# Fitting a helical minibinder to the strands of a Ysc84 domain protein

An arginine near the end of the target chain marks one edge of the binding site, a charged landmark beside strands rich in hydrophobic side chains. The target is a Ysc84 actin-binding domain-containing protein from Alphaproteobacteria, possibly just one domain of it, and the binder is a 69-residue helical miniprotein. All structures and outcomes here are computed predictions, and none has been checked by experiment.

Target: MANSKRTPIDGFYTAYFSGMAGNSIGMFVFKEGVVVGADAGGGRYDGEYALTDDGKYIEAKIHFTLTMGSQSITGLSADVEPLGVDVPLRLPVEFNRTDVHRIETPLGPINAKFDKIRSA

Starting binder: MRRLTAAELRAYRLLAERFILRPDSGNPKADLLAVYKENEGEIPDRPRMRRFVEGFAETIDRLEAALRR

At the start, binder helix 1 runs past target I25, Y16 and I117, while helix 3 covers target M27, V29, V34 and V36. Binder D24 and D31 form salt bridges with the landmark arginine, R118. Each design is made from the reference, the best binder so far, and compared with it. Substitutions are always in the binder.

## 1. F19H and D31V

With F19H and D31V, the design is a poorer predicted binder than the start. In the reference, F19 in helix 1 rests against target F12 and R118, and D31 in helix 2 pairs with that arginine's charge. Histidine is more polar and valine is uncharged, so either could weaken this corner, but the new pose is too uncertain to tell.

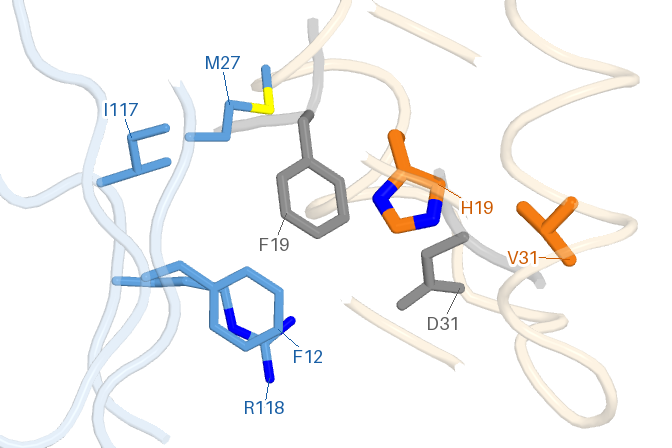
F19H and D31V near target F12, M27, I117 and R118, with old side chains in gray, new ones in orange and target residues in blue. Each close-up shows one of several predicted models, with close polar atoms joined by dashes; the description keeps to bonds found in a majority of the models.

## 2. P28F and F52Y

Combining P28F with F52Y leaves predicted binding about where it was. F28 in helix 2 touches target F12, as the proline did. In helix 3, Y52 keeps target A40 and trades D39 for I25, while binder L9 loses I25. Contacts seem to be redistributed without net benefit, and the start remains the reference.

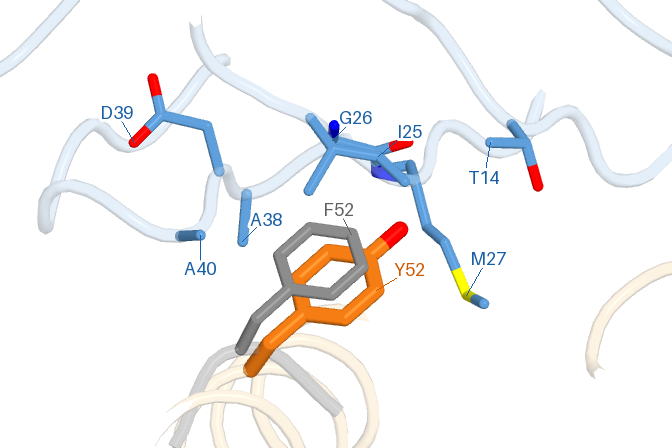
F52Y among target I25, D39 and A40, with the old binder laid onto the new pose.

## 3. R2T and R62Y

The R2T and R62Y design is neither a better nor a poorer predicted binder. R2, in the N-terminal loop, only grazes target Q71. R62 in helix 3 forms a salt bridge with target D46 but also lies near the like charge of R44. Removing attraction and repulsion together might cancel out, though there is no reliable pose to confirm it.

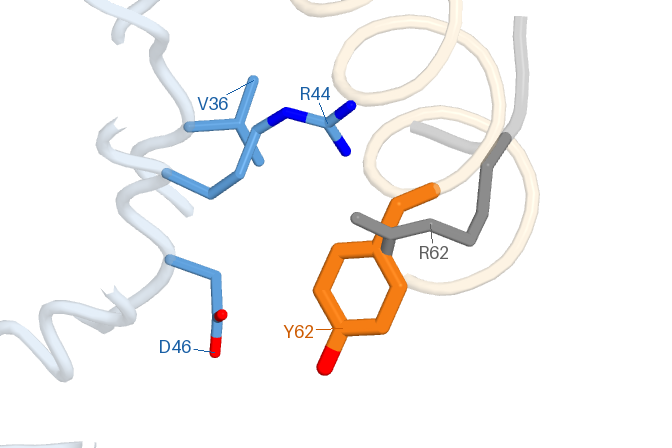
R62Y beside target V36, R44 and D46.

## 4. L4M and F56Y

L4M with F56Y makes little difference to predicted binding. In the reference, loop residue L4 touches target A40, and F56 in helix 3 sits over target M27 and A38. Both substitutions are chemically conservative, which may explain the tolerance, but the model cannot place this design with confidence.

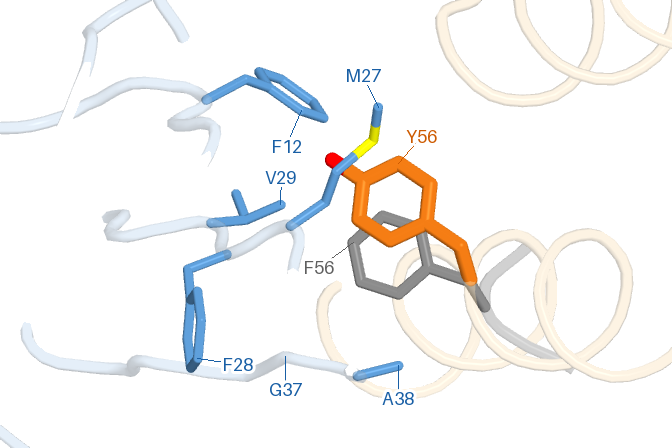
F56Y near target F12, M27 and A38.

## 5. R13I and D24Y

Predicted binding is again essentially unchanged with R13I and D24Y. The pair removes the helix 1 arginine that hydrogen-bonds to target Y16 and the loop aspartate that pairs with target R118. Neither interaction appears indispensable at this stage, although the uncertain pose leaves open what replaces them.

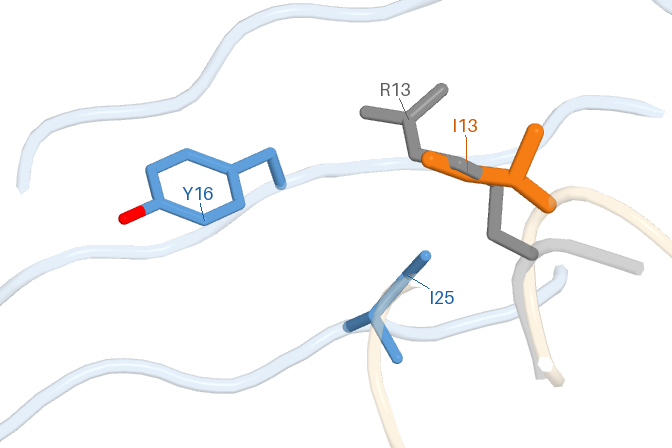
R13I beside target Y16 and I25.

## 6. R2Y

R2Y alone gives a better predicted binder and becomes the reference. Where the arginine hardly reached target Q71, the tyrosine lies against target N23, S24, A40 and G41 and hydrogen-bonds to the backbone of A40. A flat ring with a polar tip plausibly suits this patch of small and polar residues.

Neighbors respond too: binder M1 reaches target A21, and L4 makes a backbone hydrogen bond with target N23. Binder L9 and R13 lose some packing, but anchoring the N-terminal loop seems to outweigh that.

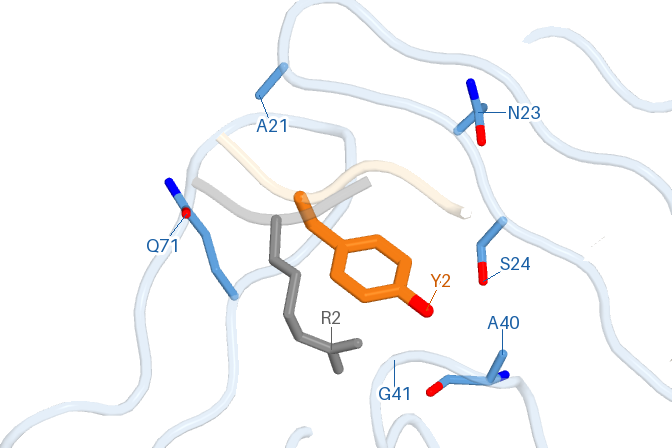
R2Y near target N23, S24, A40, G41 and Q71, with the old binder laid onto the new pose.

## 7. A66R

Adding A66R yields a comparable predicted binder, so it is not carried forward. Late in helix 3, the arginine keeps the alanine's contact with target V34 and adds a salt bridge to E48 and a hydrogen bond to the G47 backbone. Meanwhile, binder Y2 and L4 lose their hydrogen bonds to target A40 and N23. The gain at one end may be paid for at the other.

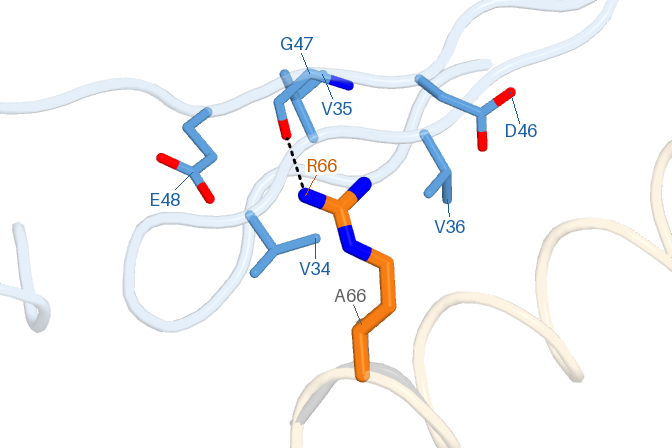
A66R near target V34, G47 and E48.

## 8. D31P and L67P

D31P together with L67P produces a poorer predicted binder. D31 had paired with target R118, and L67 had leaned on target K31, E32 and V34. Both sit in helices, where proline removes a backbone hydrogen-bond donor and can distort the chain. Lost contacts or disturbed helices could be responsible, and no dependable pose emerges to separate them.

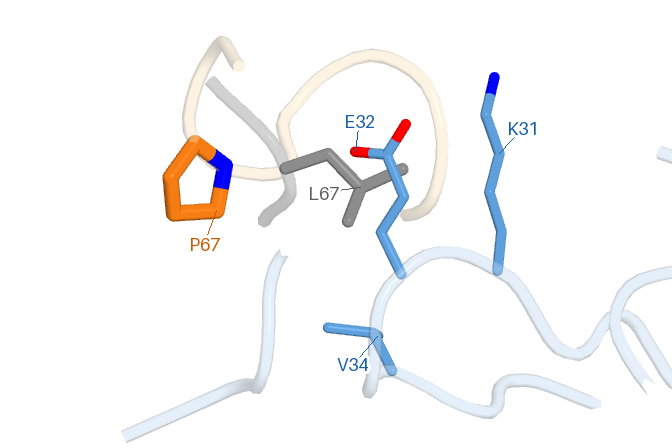
L67P beside target K31, E32 and V34.

## 9. P23I and F56L

The design carrying P23I and F56L is a far better predicted binder, and both substitutions join the reference. P23, in the loop after helix 1, scarcely met target R118. I23 makes a backbone hydrogen bond with it and settles against target F12. The smaller L56 gives up its own contact with F12 while keeping target M27.

Helix 1 also adjusts, with L9 and R13 reaching target I25 and E17 reaching I117. One reading is that two aliphatic side chains share the F12 and M27 surface better than proline and phenylalanine did, but the credit belongs to the pair.

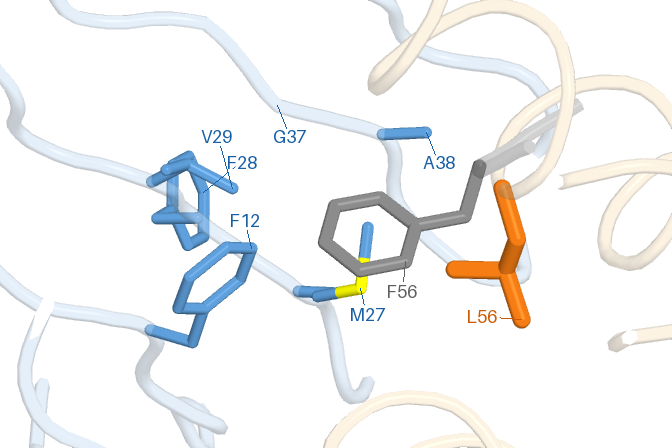
F56L near target F12, M27 and V29.

## 10. N39F and T59V

N39F and T59V give a better predicted binder, which takes over as the reference. Position 39 in helix 2 has no persistent target contact before or after. V59 in helix 3 meets target M27, V36 and G37 just as threonine did, but swaps a hydroxyl for a methyl, which should suit that nonpolar surface.

Around target R118, binder D24 gains a salt bridge and L21 a backbone hydrogen bond, while I23 loses its own. Valine offers the simpler explanation, though an indirect effect of F39 remains possible.

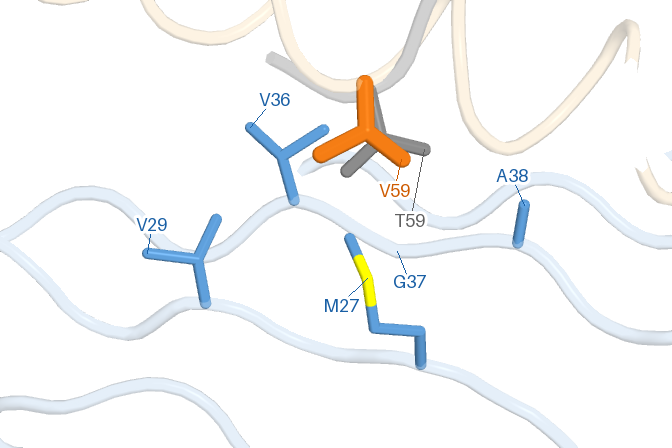
T59V over target M27, V36 and G37.

## 11. L9K and V59L

Predicted binding holds level with L9K and V59L, and the reference stands. K9 in helix 1 retains target Y16 but lets go of N23 and I25, the latter now touched by binder L4. L59 meets the same target residues as valine, suggesting room for a slightly larger aliphatic side chain but no evident reward.

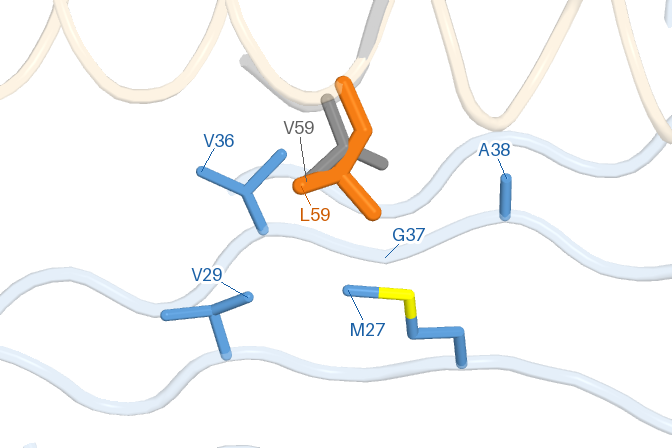
V59L over target M27, V36 and G37.

## 12. A16R and R69H

A16R with R69H is a far poorer predicted binder. A16 in helix 1 only brushes target T14 and M27, whereas R16 hydrogen-bonds to T14 and presses against I117. Binder E17 loses I117, and L9 loses target I25. At the C terminus, H69 gives up only a marginal contact with target A2.

The likelier cause is a long, charged side chain crowding helix 1 where it approaches the target, although the substitutions are not tested separately. A new hydrogen bond does not guarantee a better interface.

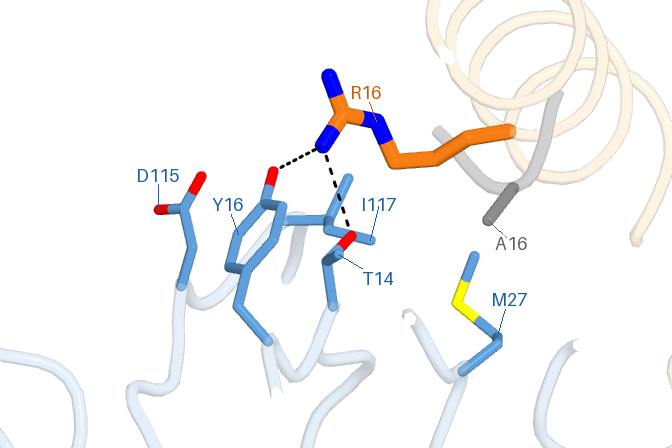
A16R near target T14, M27 and I117.

## 13. Y12L and A66V

Y12L and A66V amount to an equivalent predicted binder and are set aside. L12 in helix 1 preserves the tyrosine's contacts with target I25 and A40, and V66 stays on target V34. Nonpolar contact, more than a particular shape, appears to be what these positions supply.

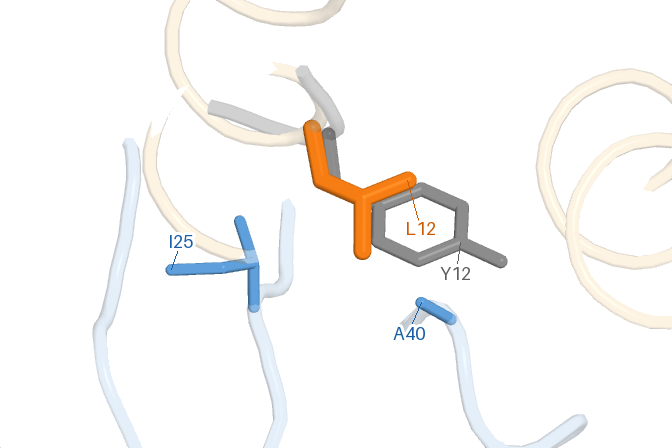
Y12L beside target I25 and A40.

## 14. I20R and L67S

A far poorer predicted binder results from I20R and L67S. In the reference, I20 of helix 1 nestles among target F12, M27, I117 and R118, with a backbone hydrogen bond to R118. Arginine would bring charge into that greasy cluster, next to another arginine, while serine would shorten the contact of helix 3 with target K31, E32 and V34. The pose is unreliable, so both explanations are inferences.

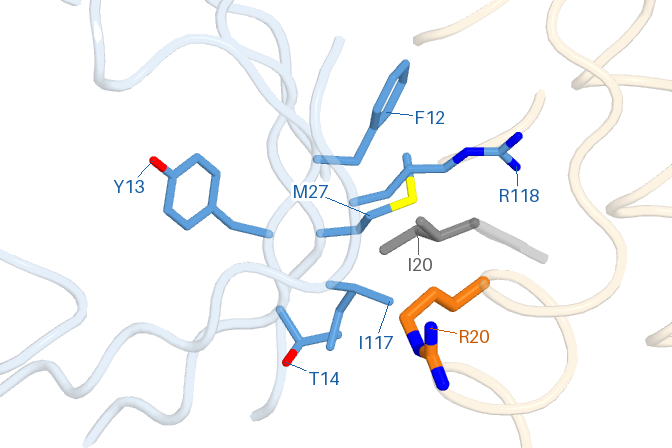
I20R near target F12, M27, I117 and R118, with the variant laid onto the earlier design's pose.

## 15. M1Q and L9E

With M1Q and L9E, the design is a better predicted binder and replaces the reference. Q1 abandons the methionine's contact with target A21. E9 loses target N23 but, unlike K9 in design 11, keeps both Y16 and I25. Elsewhere, binder I20 gains target Y13 and V59 loses M27. These small shifts do not clearly explain the improvement.

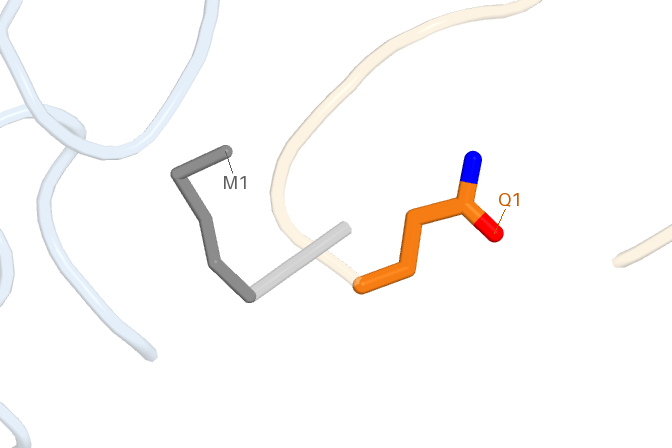
M1Q, with the old binder laid onto the new pose and no target residue close enough to be drawn.

## 16. F52Q

On its own, F52Q makes a poorer predicted binder. The phenylalanine spans target D39 and A40, while glutamine keeps only A40. Binder Y2 and L4 also lose their backbone hydrogen bonds to target N23. Since tyrosine was tolerated in design 2, a ring here probably covers the surface well and may help hold the N-terminal loop in place.

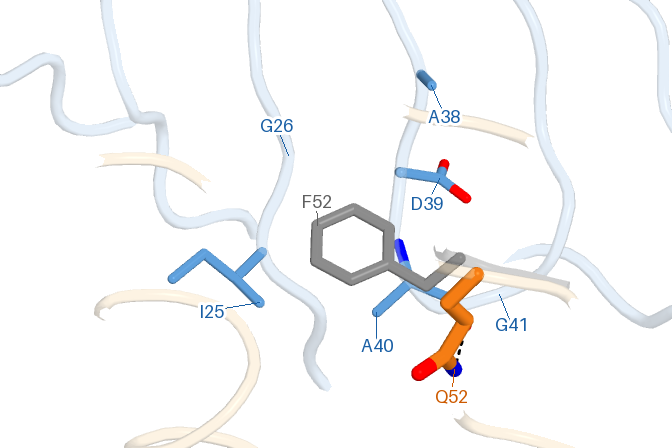
F52Q near target I25, D39 and A40.

## 17. I20R and I23F

Pairing I20R with I23F gives a far poorer predicted binder. R20 retains only target I117, losing F12, Y13, M27 and R118, backbone hydrogen bond included. F23 leaves target F12 and only skims R118, and binder E17 and L21 come away from I117. I20R is never tested alone, but its presence in both this design and design 14 points to a need for a hydrophobic side chain there.

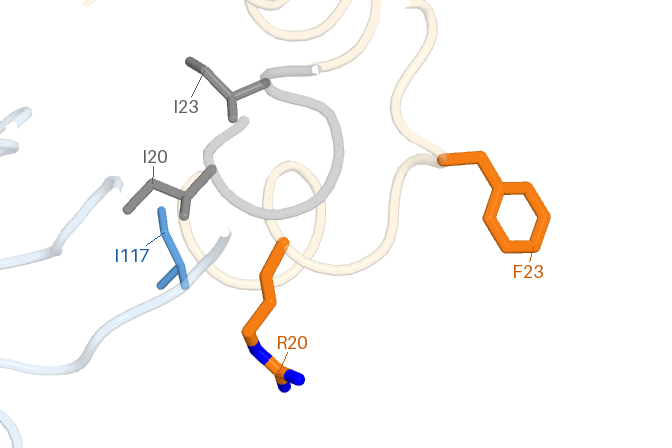
I20R and I23F near target I117, with the old binder laid onto the new pose.

## What the target asks of a binder

The best overall is design 15, a far better predicted binder than the start, with a confidently modelled interface. It carries M1Q, R2Y, L9E, P23I, N39F, F56L and T59V.

Final binder: QYRLTAAEERAYRLLAERFILRIDSGNPKADLLAVYKEFEGEIPDRPRMRRFVEGLAEVIDRLEAALRR

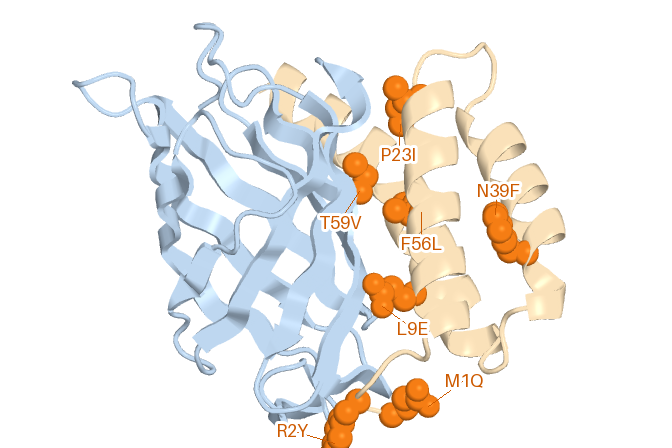
The final complex, with the target in pale blue, the binder in pale orange and side chains that differ from the start as orange spheres.

The predictions favor an aliphatic center: binder I20 and I23 against target F12 and R118, L56 on target M27, and valine or leucine at binder 59 over target V36. Binder L63 and L67 extend this cover toward target V29 and V34. Toward the other side, they favor tyrosine at binder 2, beside the backbone bonds to target N23, and an aromatic ring at binder 52 over target A40.

Charges fit at the rim, where binder D24, E58 and R62 pair with target R118, R44 and D46, respectively, though adding or removing a salt bridge does not reliably shift predicted binding. The clearest things to avoid are arginine at binder 16 or 20 and glutamine at 52. Designs that replace binder D31 or L67, including with helix-breaking proline, also fare worse, but always with a second substitution that could share the blame.